The binder covers a surface of EthD, the ethyl tert-butyl ether degradation protein from Actinomycetes, where a helix lies beside a long loop. Aromatic and aliphatic side chains form a hydrophobic patch there, with acidic residues and exposed backbone around it.

Target sequence: MILKPVGIYREMYRDKHGELPSLADSVTQQMLPDHAEIIGYLNNAPAGFDVMESVKHLFEEDRWIPGGSSLNSDGVWVWRQDSIEYLADQPLEIPADFVNHVRANDYTPPAVDEGDTFYDALLHYF

Starting binder, a helical minibinder of 65 residues: MLEDLARRFADAFVEIHRTSGQPEDYEALYRNFTDFLRERVEDPEILQKLIEFFREKLEKARAEQ

A model of the two together, with the target as the first chain:
């Protein structure tokens, strides 16, 4: 199983995932018309792994995001808890296939079988 | 959960603490992962072994900070 990343940026990692997009390079001009519903989808996906440590905000001084490295998933896509904050707070490019996927699901994340194959796929993005 | 996968998760959590954790987060991270293990590891002897494994690695990482 391979999970596709959305809202995961290379700046979030120190020595790995250089293939991921840069947050700085993902800034765009406008939010999508259904931006709020897409953020709602990201917040409502029940599957993942919560991490009880804070991470430093990528560009705001002295700001920490509780559980920022936590991973969330709908079984096809994976994002971090801090991904949701960045995507919510500014217009960032969102992969078109993720947007189409969310719309096709009527903004309702599907159930996920959280077996070992799923957790092995999540581990890649810690 | 297979024991090998659980050990790799333990290693990942130790690395998160080493690279981005604050010292005060240690207890919360320890409980966070051990609760995860308790929900997914059925064999109590394997569970205890994994908890000891994680505790030892996390303490070592904490001492290196």
């Amino acid at each position: 199983m391979i999970l596709k990343p959305v809202g995961i940026y290379r700046e979030m990692y120190r020595d790995k995932h250089g293939e991921l997009p840069s947050l700085a390079d993902s800034v765009t001009q406008q939010m999508l018309p259904d931006h709020a519903e897409i953020i709602g989808y990201l917040n409502n996906a029940p599957a993942g792994f919560d991490v009880m440590e804070s991470v430093k905000h990528l560009f705001e001084e002295d700001r920490w995001i509780p559980g920022g490295s936590s991973l969330n998933s709908d079984g096809v896509w994976v994002w971090r808890q801090d991904s949701i904050e960045y995507l919510a707070d500014q217009p960032l490019e969102i992969p078109a296939d993720f947007v189409n996927h969310v719309r096709a699901n009527d903004y309702t994340p599907p159930a996920v079988d959280e077996g070992d194959t799923f957790y092995d796929a999540l581990l890649h993005y810690f | 959960m297979l024991e090998d996968l659980a050990r790799r998760f333990a290693d990942a959590f130790v690395e998160i603490h080493r690279t981005s954790g604050q010292p005060e987060d240690y207890e919360a991270l320890y409980r966070n992962f051990t609760d995860f293990l308790r929900e997914r590891v059925e064999d109590p002897e394997i569970l205890q072994k994994l908890i000891e494994f994680f505790r030892e690695k996390l303490e070592k990482a904490r001492a290196e900070q």

The patch consists of target F49, V51, Y119, L123 and F126. The binder's first helix covers it with F9, A12, F13 and I16, and the second adds F33, F36 and R40. On one flank, the binder's N-terminal residues meet target D116 and D120; on the other, binder H17 and D25 lie against target E53. All structures and outcomes here are computed, so every gain or loss in binding is a prediction and has not been measured. Each candidate is made from the best design so far, the working design, and compared with it.

## Candidate 1: M1G, F9L and N32F

Together, M1G, F9L and N32F give a far poorer predicted binder. In the starting design, binder M1 rests on target D116 and Y119, binder F9 sits among target F49, Y119, L123 and F126, and binder N32 hydrogen bonds to the backbone of target D50. The variant cannot be placed reliably on the target, and the loss cannot be assigned to any one change.

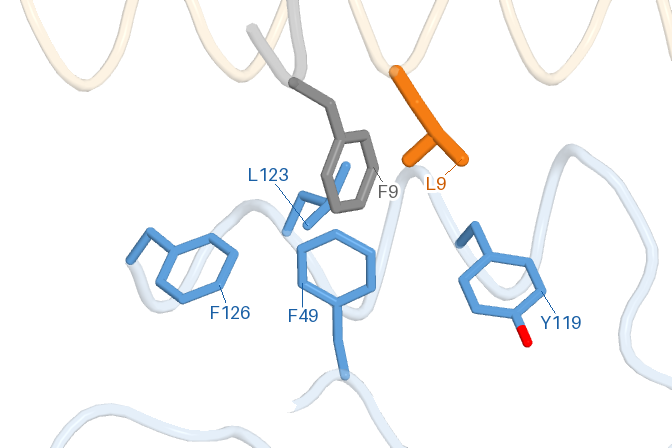
F9L beside target F49, Y119, L123 and F126, with the old side chain in gray, the new one in orange and target residues in blue. These views use one predicted model apiece and draw its polar contacts as dashes; the discussion ignores those that don't recur across predictions.

## Candidate 2: D25R

D25R is predicted to be deleterious. Binder D25, on the second helix, lies close to the like charge of target E53, so arginine looks attractive on electrostatic grounds. Yet no dependable complex emerges. Perhaps the long side chain needs more room than this spot offers.

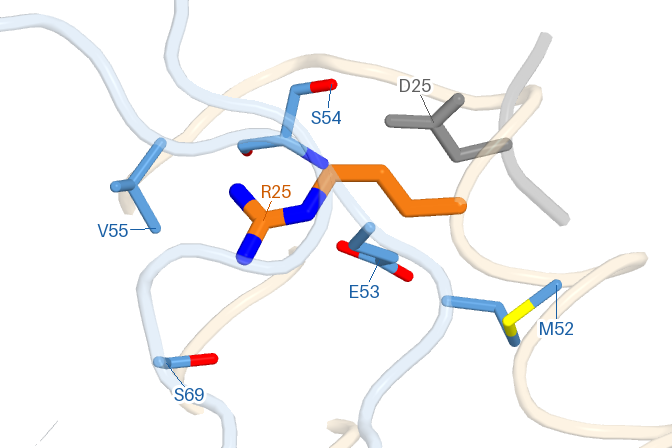
D25R, overlaid on the earlier design's pose, near target M52, E53 and S54.

## Candidate 3: F33L

With F33L, predicted affinity falls steeply. Binder F33 leans from the second helix onto target F49, and the leucine variant has no well-defined binding mode. Leucine is still hydrophobic, so the ring's size or shape probably matters here, either against the target or in holding the binder's helices together.

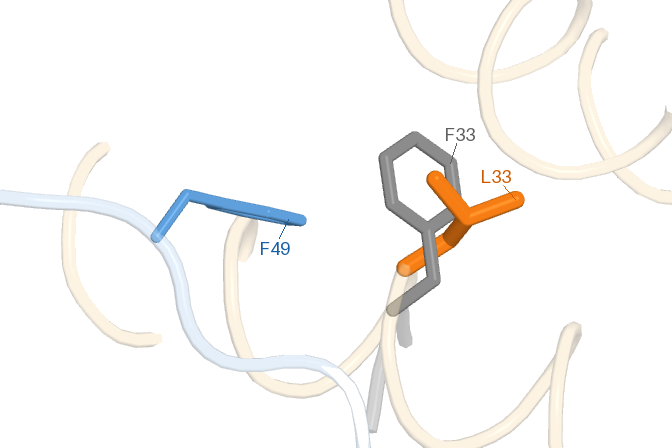
F33L next to target F49.

## Candidate 4: F36Y

F36Y is predicted to be strongly deleterious. Binder F36, a turn further along the second helix, nestles against target F49 and Y119. Adding only a hydroxyl leaves the binder's placement uncertain. A plausible reason is that this aromatic cluster has neither space nor a hydrogen-bond partner for it.

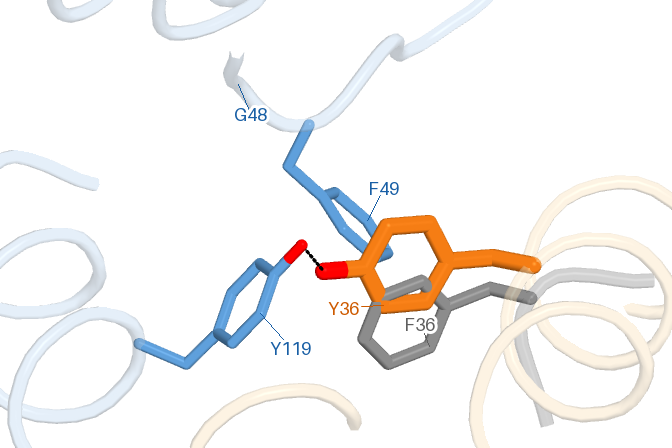
F36Y with target G48, F49 and Y119.

## Candidate 5: L29Q

L29Q yields a better predicted binder and enters the working design. The leucine, on the binder's second helix, only grazes target E53. Glutamine settles against that residue and hydrogen bonds to the backbone of target M52. An amide appears to suit this exposed stretch of loop, whose polar backbone a leucine cannot satisfy.

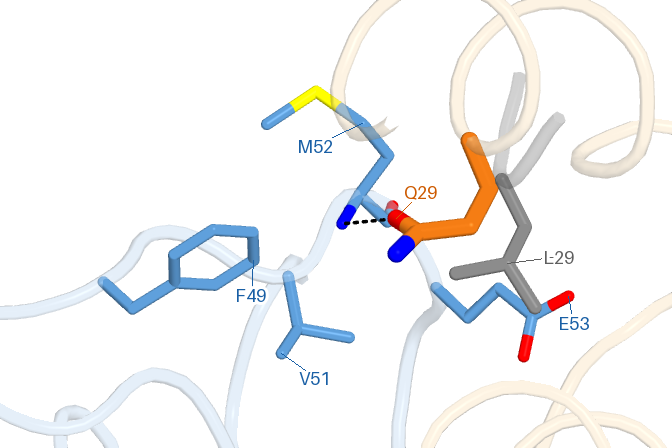
L29Q alongside target F49, V51, M52 and E53.

## Candidate 6: F9L

Predicted affinity falls when F9L is made alone. Leucine still touches target F49 and L123 but no longer reaches Y119 or F126, and binder M1 loses its contact with target D116. The phenyl ring seems to span the patch in a way the smaller side chain cannot, and the working design keeps it.

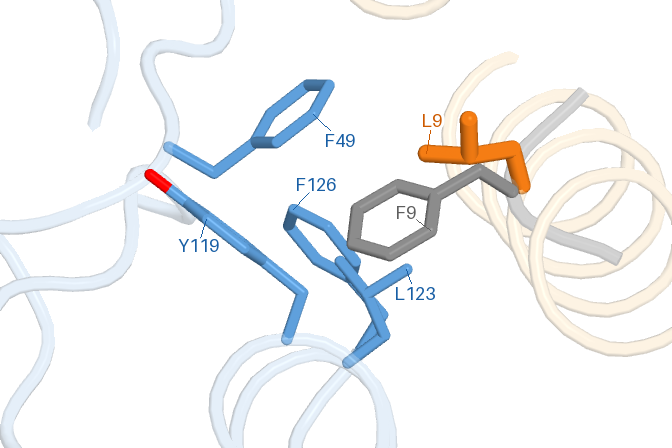
F9L among target F49, Y119, L123 and F126.

## Candidate 7: S20P

The S20P variant is a much poorer predicted binder. Binder S20, at the end of the first helix, only brushes target S54, V55 and W64, so its contacts hardly explain why the variant lacks a reliable pose. Proline restricts the backbone and removes an amide hydrogen, which may distort the helix end and the loop after it.

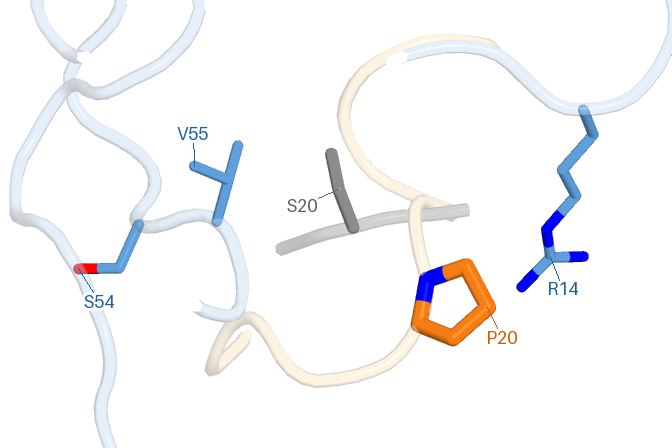
S20P, laid onto the earlier design's pose, with target R14, S54 and V55.

## Candidate 8: R8S, F9I and I16Y

The combination of R8S, F9I and I16Y is predicted to be highly deleterious. Along the first helix, binder R8 forms a salt bridge with target D120 and lies on L123, binder F9 fills the middle of the patch, and binder I16 meets target V51 and F126. Serine cannot keep the salt bridge, and isoleucine offers less surface than phenylalanine. With no trustworthy model of the new complex, however, each change's share is unknown.

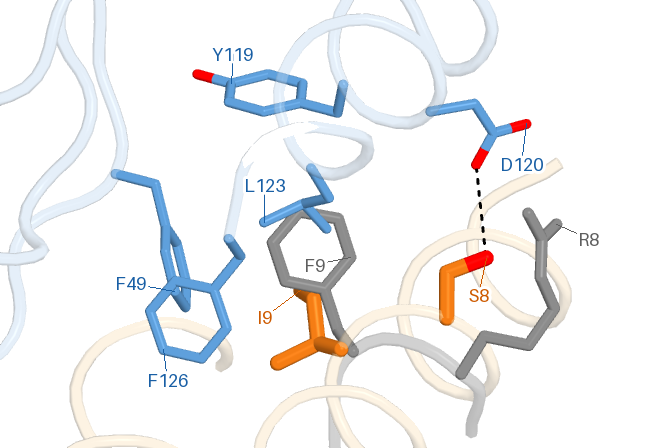
F9I and R8S with target F49, Y119, D120, L123 and F126.

## Candidate 9: F9V

F9V makes predicted affinity fall sharply. The ring that touches target F49, Y119, L123 and F126 is gone, and the binder finds no settled position. Valine is short, and its branching next to the backbone is unfavorable in a helix; both may explain why it fares worse than leucine.

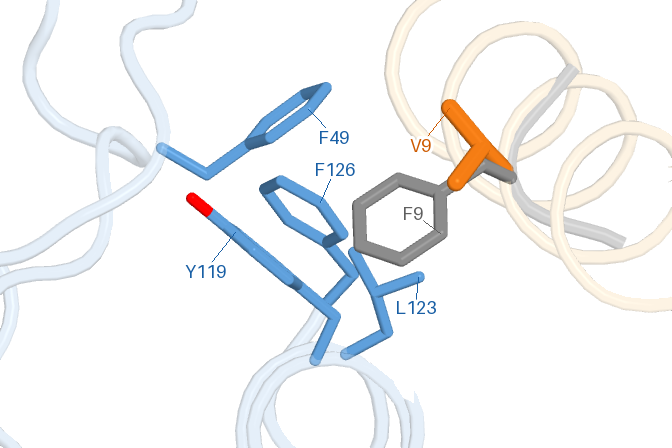
F9V facing target F49, Y119, L123 and F126.

## Candidate 10: F9L, A12L and F13S

A candidate carrying F9L, A12L and F13S is a far poorer predicted binder. Besides shrinking binder F9, it enlarges A12, which sits against target F126, and removes the binder F13 ring from target F49 and V51. No convincing complex results. Lost aromatic packing is a likely contributor, although crowding at position 12 could also play a part.

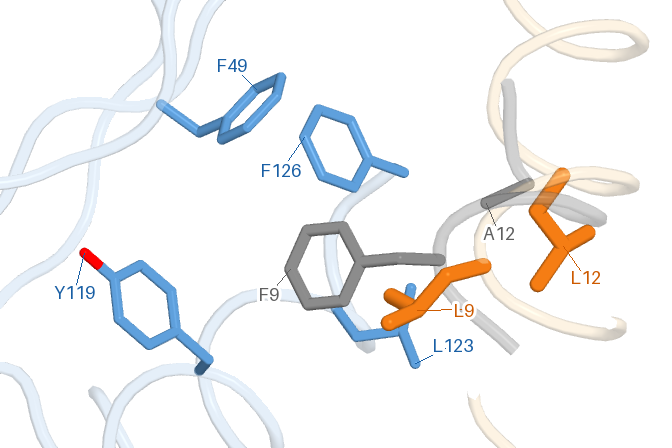
F9L and A12L, superposed on the earlier design's pose, with target F49, Y119, L123 and F126.

## Candidate 11: R8L, I16N and Q22Y

With R8L, I16N and Q22Y, predicted affinity falls a long way. Binder R8 gives up the charge that pairs with target D120, and a polar amide replaces binder I16 beside the nonpolar target V51 and F126. Binder Q22, in the loop between the first two helices, only skims target W64 beforehand. The new arrangement is too uncertain to read, and the three effects cannot be separated.

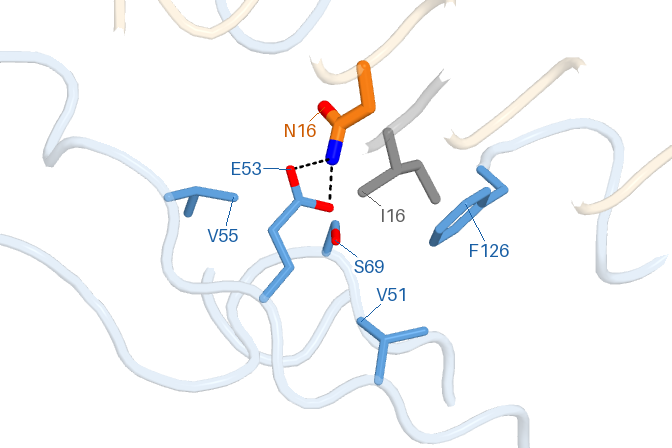
I16N near target V51, E53, S69 and F126.

## Candidate 12: D25A

D25A is predicted to be strongly beneficial and joins L29Q in the working design. Alanine lies against target E53, as the aspartate does. The visible gain is at binder Q22, which now rests on target E53 and S54 and hydrogen bonds to the S54 backbone. Removing bulk and negative charge from beside the glutamate probably lets the binder's loop close onto the target.

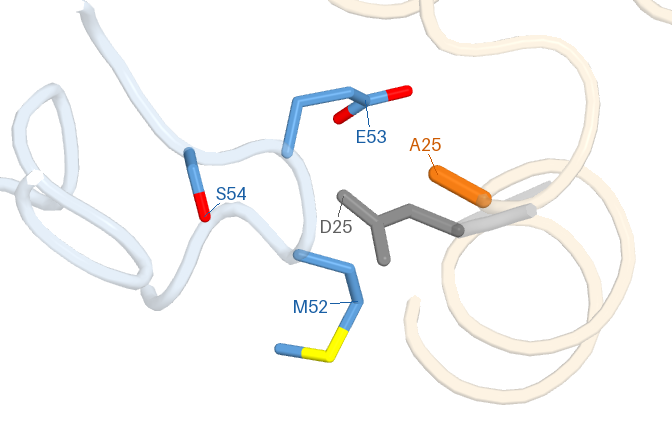
D25A beside target M52, E53 and S54.

## Candidate 13: H17F

H17F gives a poorer predicted binder. Histidine, on the first helix, both touches target E53 and hydrogen bonds to it; phenylalanine keeps only the packing. Binder S20 and A25 also lose touch with that glutamate, although binder Q29 regains a hydrogen bond to the target M52 backbone that the working design now lacks. The carboxylate seems to prefer a neighbor that can donate a hydrogen bond.

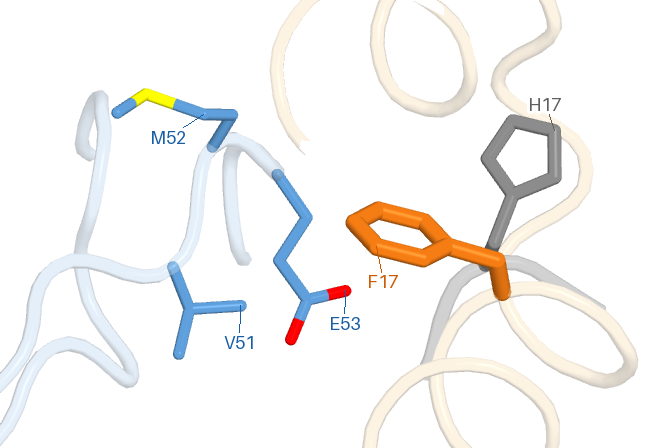
H17F with target V51, M52 and E53.

## Candidate 14: A25N

Predicted affinity falls heavily with A25N. Asparagine stays against target E53 and adds a hydrogen bond to it, and binder Q29 bonds to the backbone of target M52, while binder Q22 comes away from target E53. These contacts alone do not account for so large a loss. Since alanine also outperforms aspartate, and aspartate outperforms arginine, small size is probably what position 25 needs.

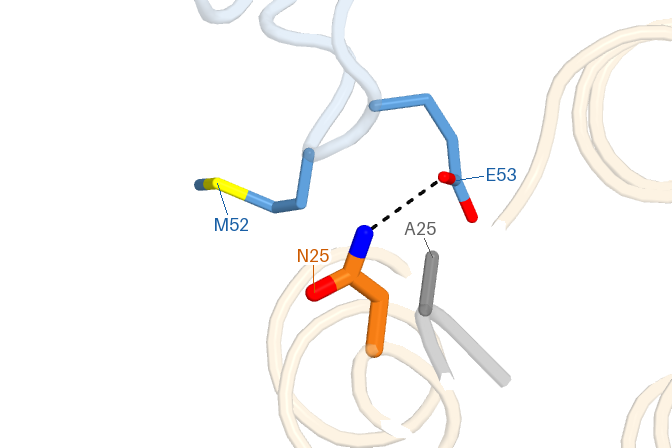
A25N next to target M52 and E53.

## Candidate 15: L5Q

L5Q is predicted to be severely deleterious. Binder L5, early in the first helix, lies across target D116 and D120, and the glutamine variant cannot be docked with confidence. Acidic neighbors might suggest a polar side chain, but the leucine presumably covers their nonpolar parts and helps seat one helix against the other.

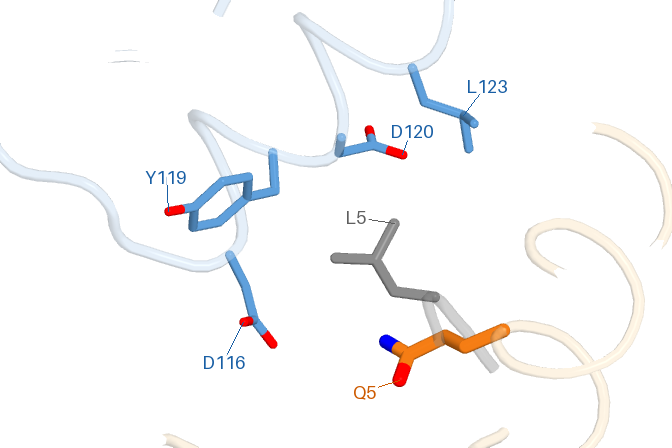
L5Q, placed on the earlier design's pose, with target D116, Y119, D120 and L123.

## Candidate 16: F9D

F9D produces a much poorer predicted binder. It puts a short, charged side chain where the ring meets target F49, Y119, L123 and F126, and no credible pose remains. Burying a carboxylate there would probably cost its hydration with no positive charge to compensate.

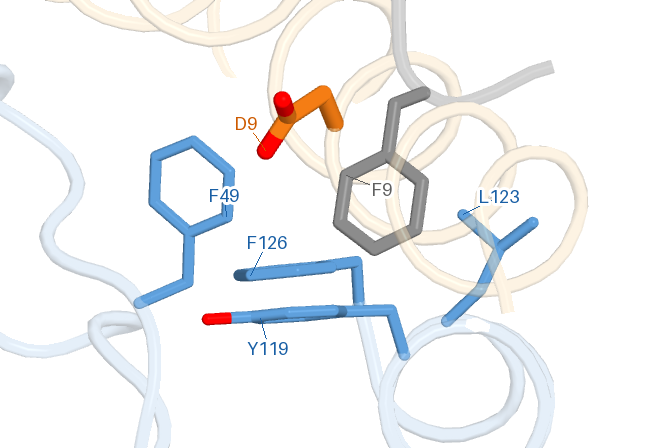
F9D, overlaid on the earlier design's pose, among target F49, Y119, L123 and F126.

## Candidate 17: Q22K

After Q22K, predicted affinity falls by a wide margin. The glutamine's packing against target E53 and S54 disappears, along with its hydrogen bond to the S54 backbone. Lysine lies on target W64 instead, and binder A12 picks up contact with target F126. The amide's fit to the backbone appears to be worth more than a positive charge near an acidic residue.

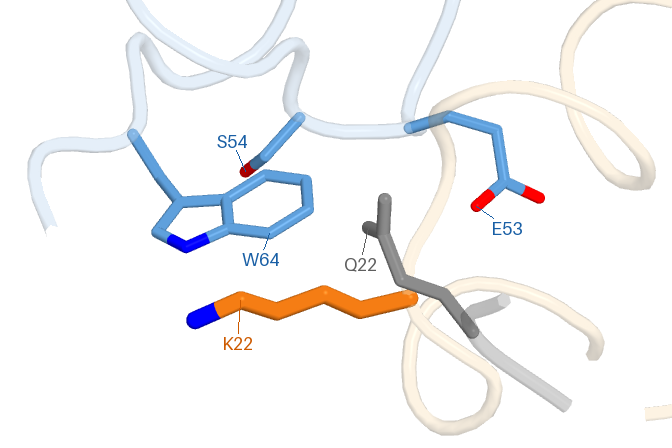
Q22K with target E53, S54 and W64.

## Candidate 18: F9L, I16Y and F53E

Predicted affinity rises with F9L, I16Y and F53E, and all three pass into the working design. Binder Y16 keeps the isoleucine's contacts with target V51, E53 and F126 and extends to target S69, which it touches and hydrogen bonds to. Binder L9 again holds only target F49 and L123. The binder's own position 53, on the third helix, makes no lasting contact with the target before or after.

Elsewhere, binder A12 gains packing with target F126 and binder N32 with target D50, while binder R8, H17 and F33 lose theirs with target L123, E53 and F49, respectively. Because F9L alone is unfavorable, the gain presumably comes from the other changes or from the combination. The tyrosine offers the most visible explanation, but no candidate isolates it, and it also occurs in the much poorer candidate 8.

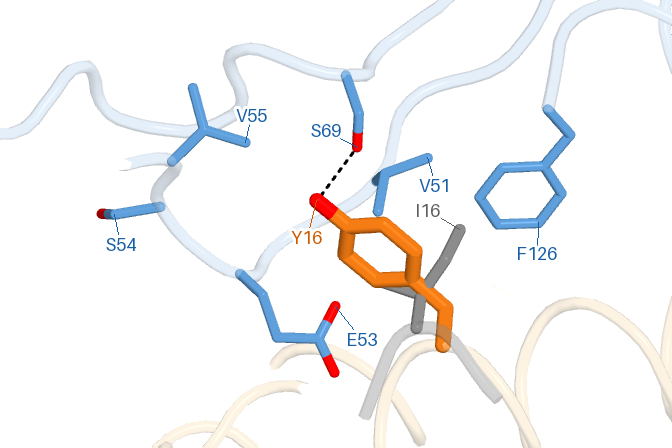
I16Y beside target V51, E53, S69 and F126.

## Candidate 19: L9A

L9A is predicted to be deleterious, so leucine stays. Alanine still touches target F49 and L123, and binder R40 gains a salt bridge with target E114. No lost contact explains the result, but a methyl group probably fills the space over the patch less completely than leucine.

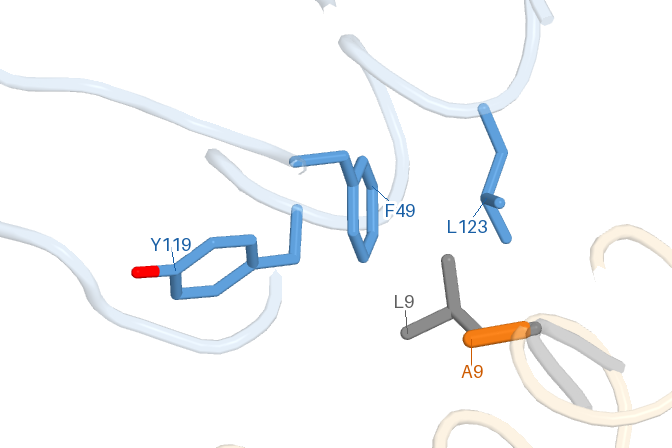
L9A with target F49, Y119 and L123.

## The resulting design and what the target asks for

Candidate 18 is the best design overall and a far better predicted binder than the start. It carries F9L, I16Y, D25A, L29Q and F53E.

Final sequence: MLEDLARRLADAFVEYHRTSGQPEAYEAQYRNFTDFLRERVEDPEILQKLIEEFREKLEKARAEQ

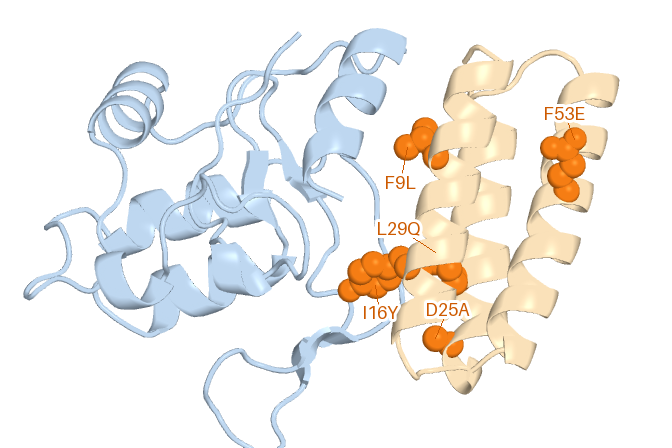
The whole final complex, with the target in pale blue, the binder in pale orange and the side chains that differ from the start as orange spheres.

The predictions favor a closely fitted hydrophobic face over target F49, V51, Y119, L123 and F126, built from binder positions 9, 12, 13, 16 and 36, with L5 at its edge. Position 9 does best with a large nonpolar side chain: phenylalanine beats leucine in direct comparison, leucine beats alanine, and valine and aspartate fare very badly. Phenylalanine is preferred to tyrosine at 36 and to leucine at 33, although F33 no longer packs against the target in the final model. At 16, tyrosine can add a hydrogen bond to target S69, though its separate contribution is untested.

Along target D50 to S54, the predictions favor neutral polar groups. Binder N32 and Q22 bond to the target backbone, while binder H17 and Q29 bond to target E53, with a small alanine at binder position 25 beside it. On the opposite flank, the final model retains the salt bridge from binder R8 to target D120 and the hydrogen bond from binder R40 to target Y119.

The predictions argue against polar groups at binder positions 5, 9 and 36, proline at 20, a nonpolar ring at 17 and extra bulk at 25. Neither lysine at 22 nor arginine at 25 helps, which suggests that this acidic rim rewards fit and hydrogen-bond geometry more than opposite charge.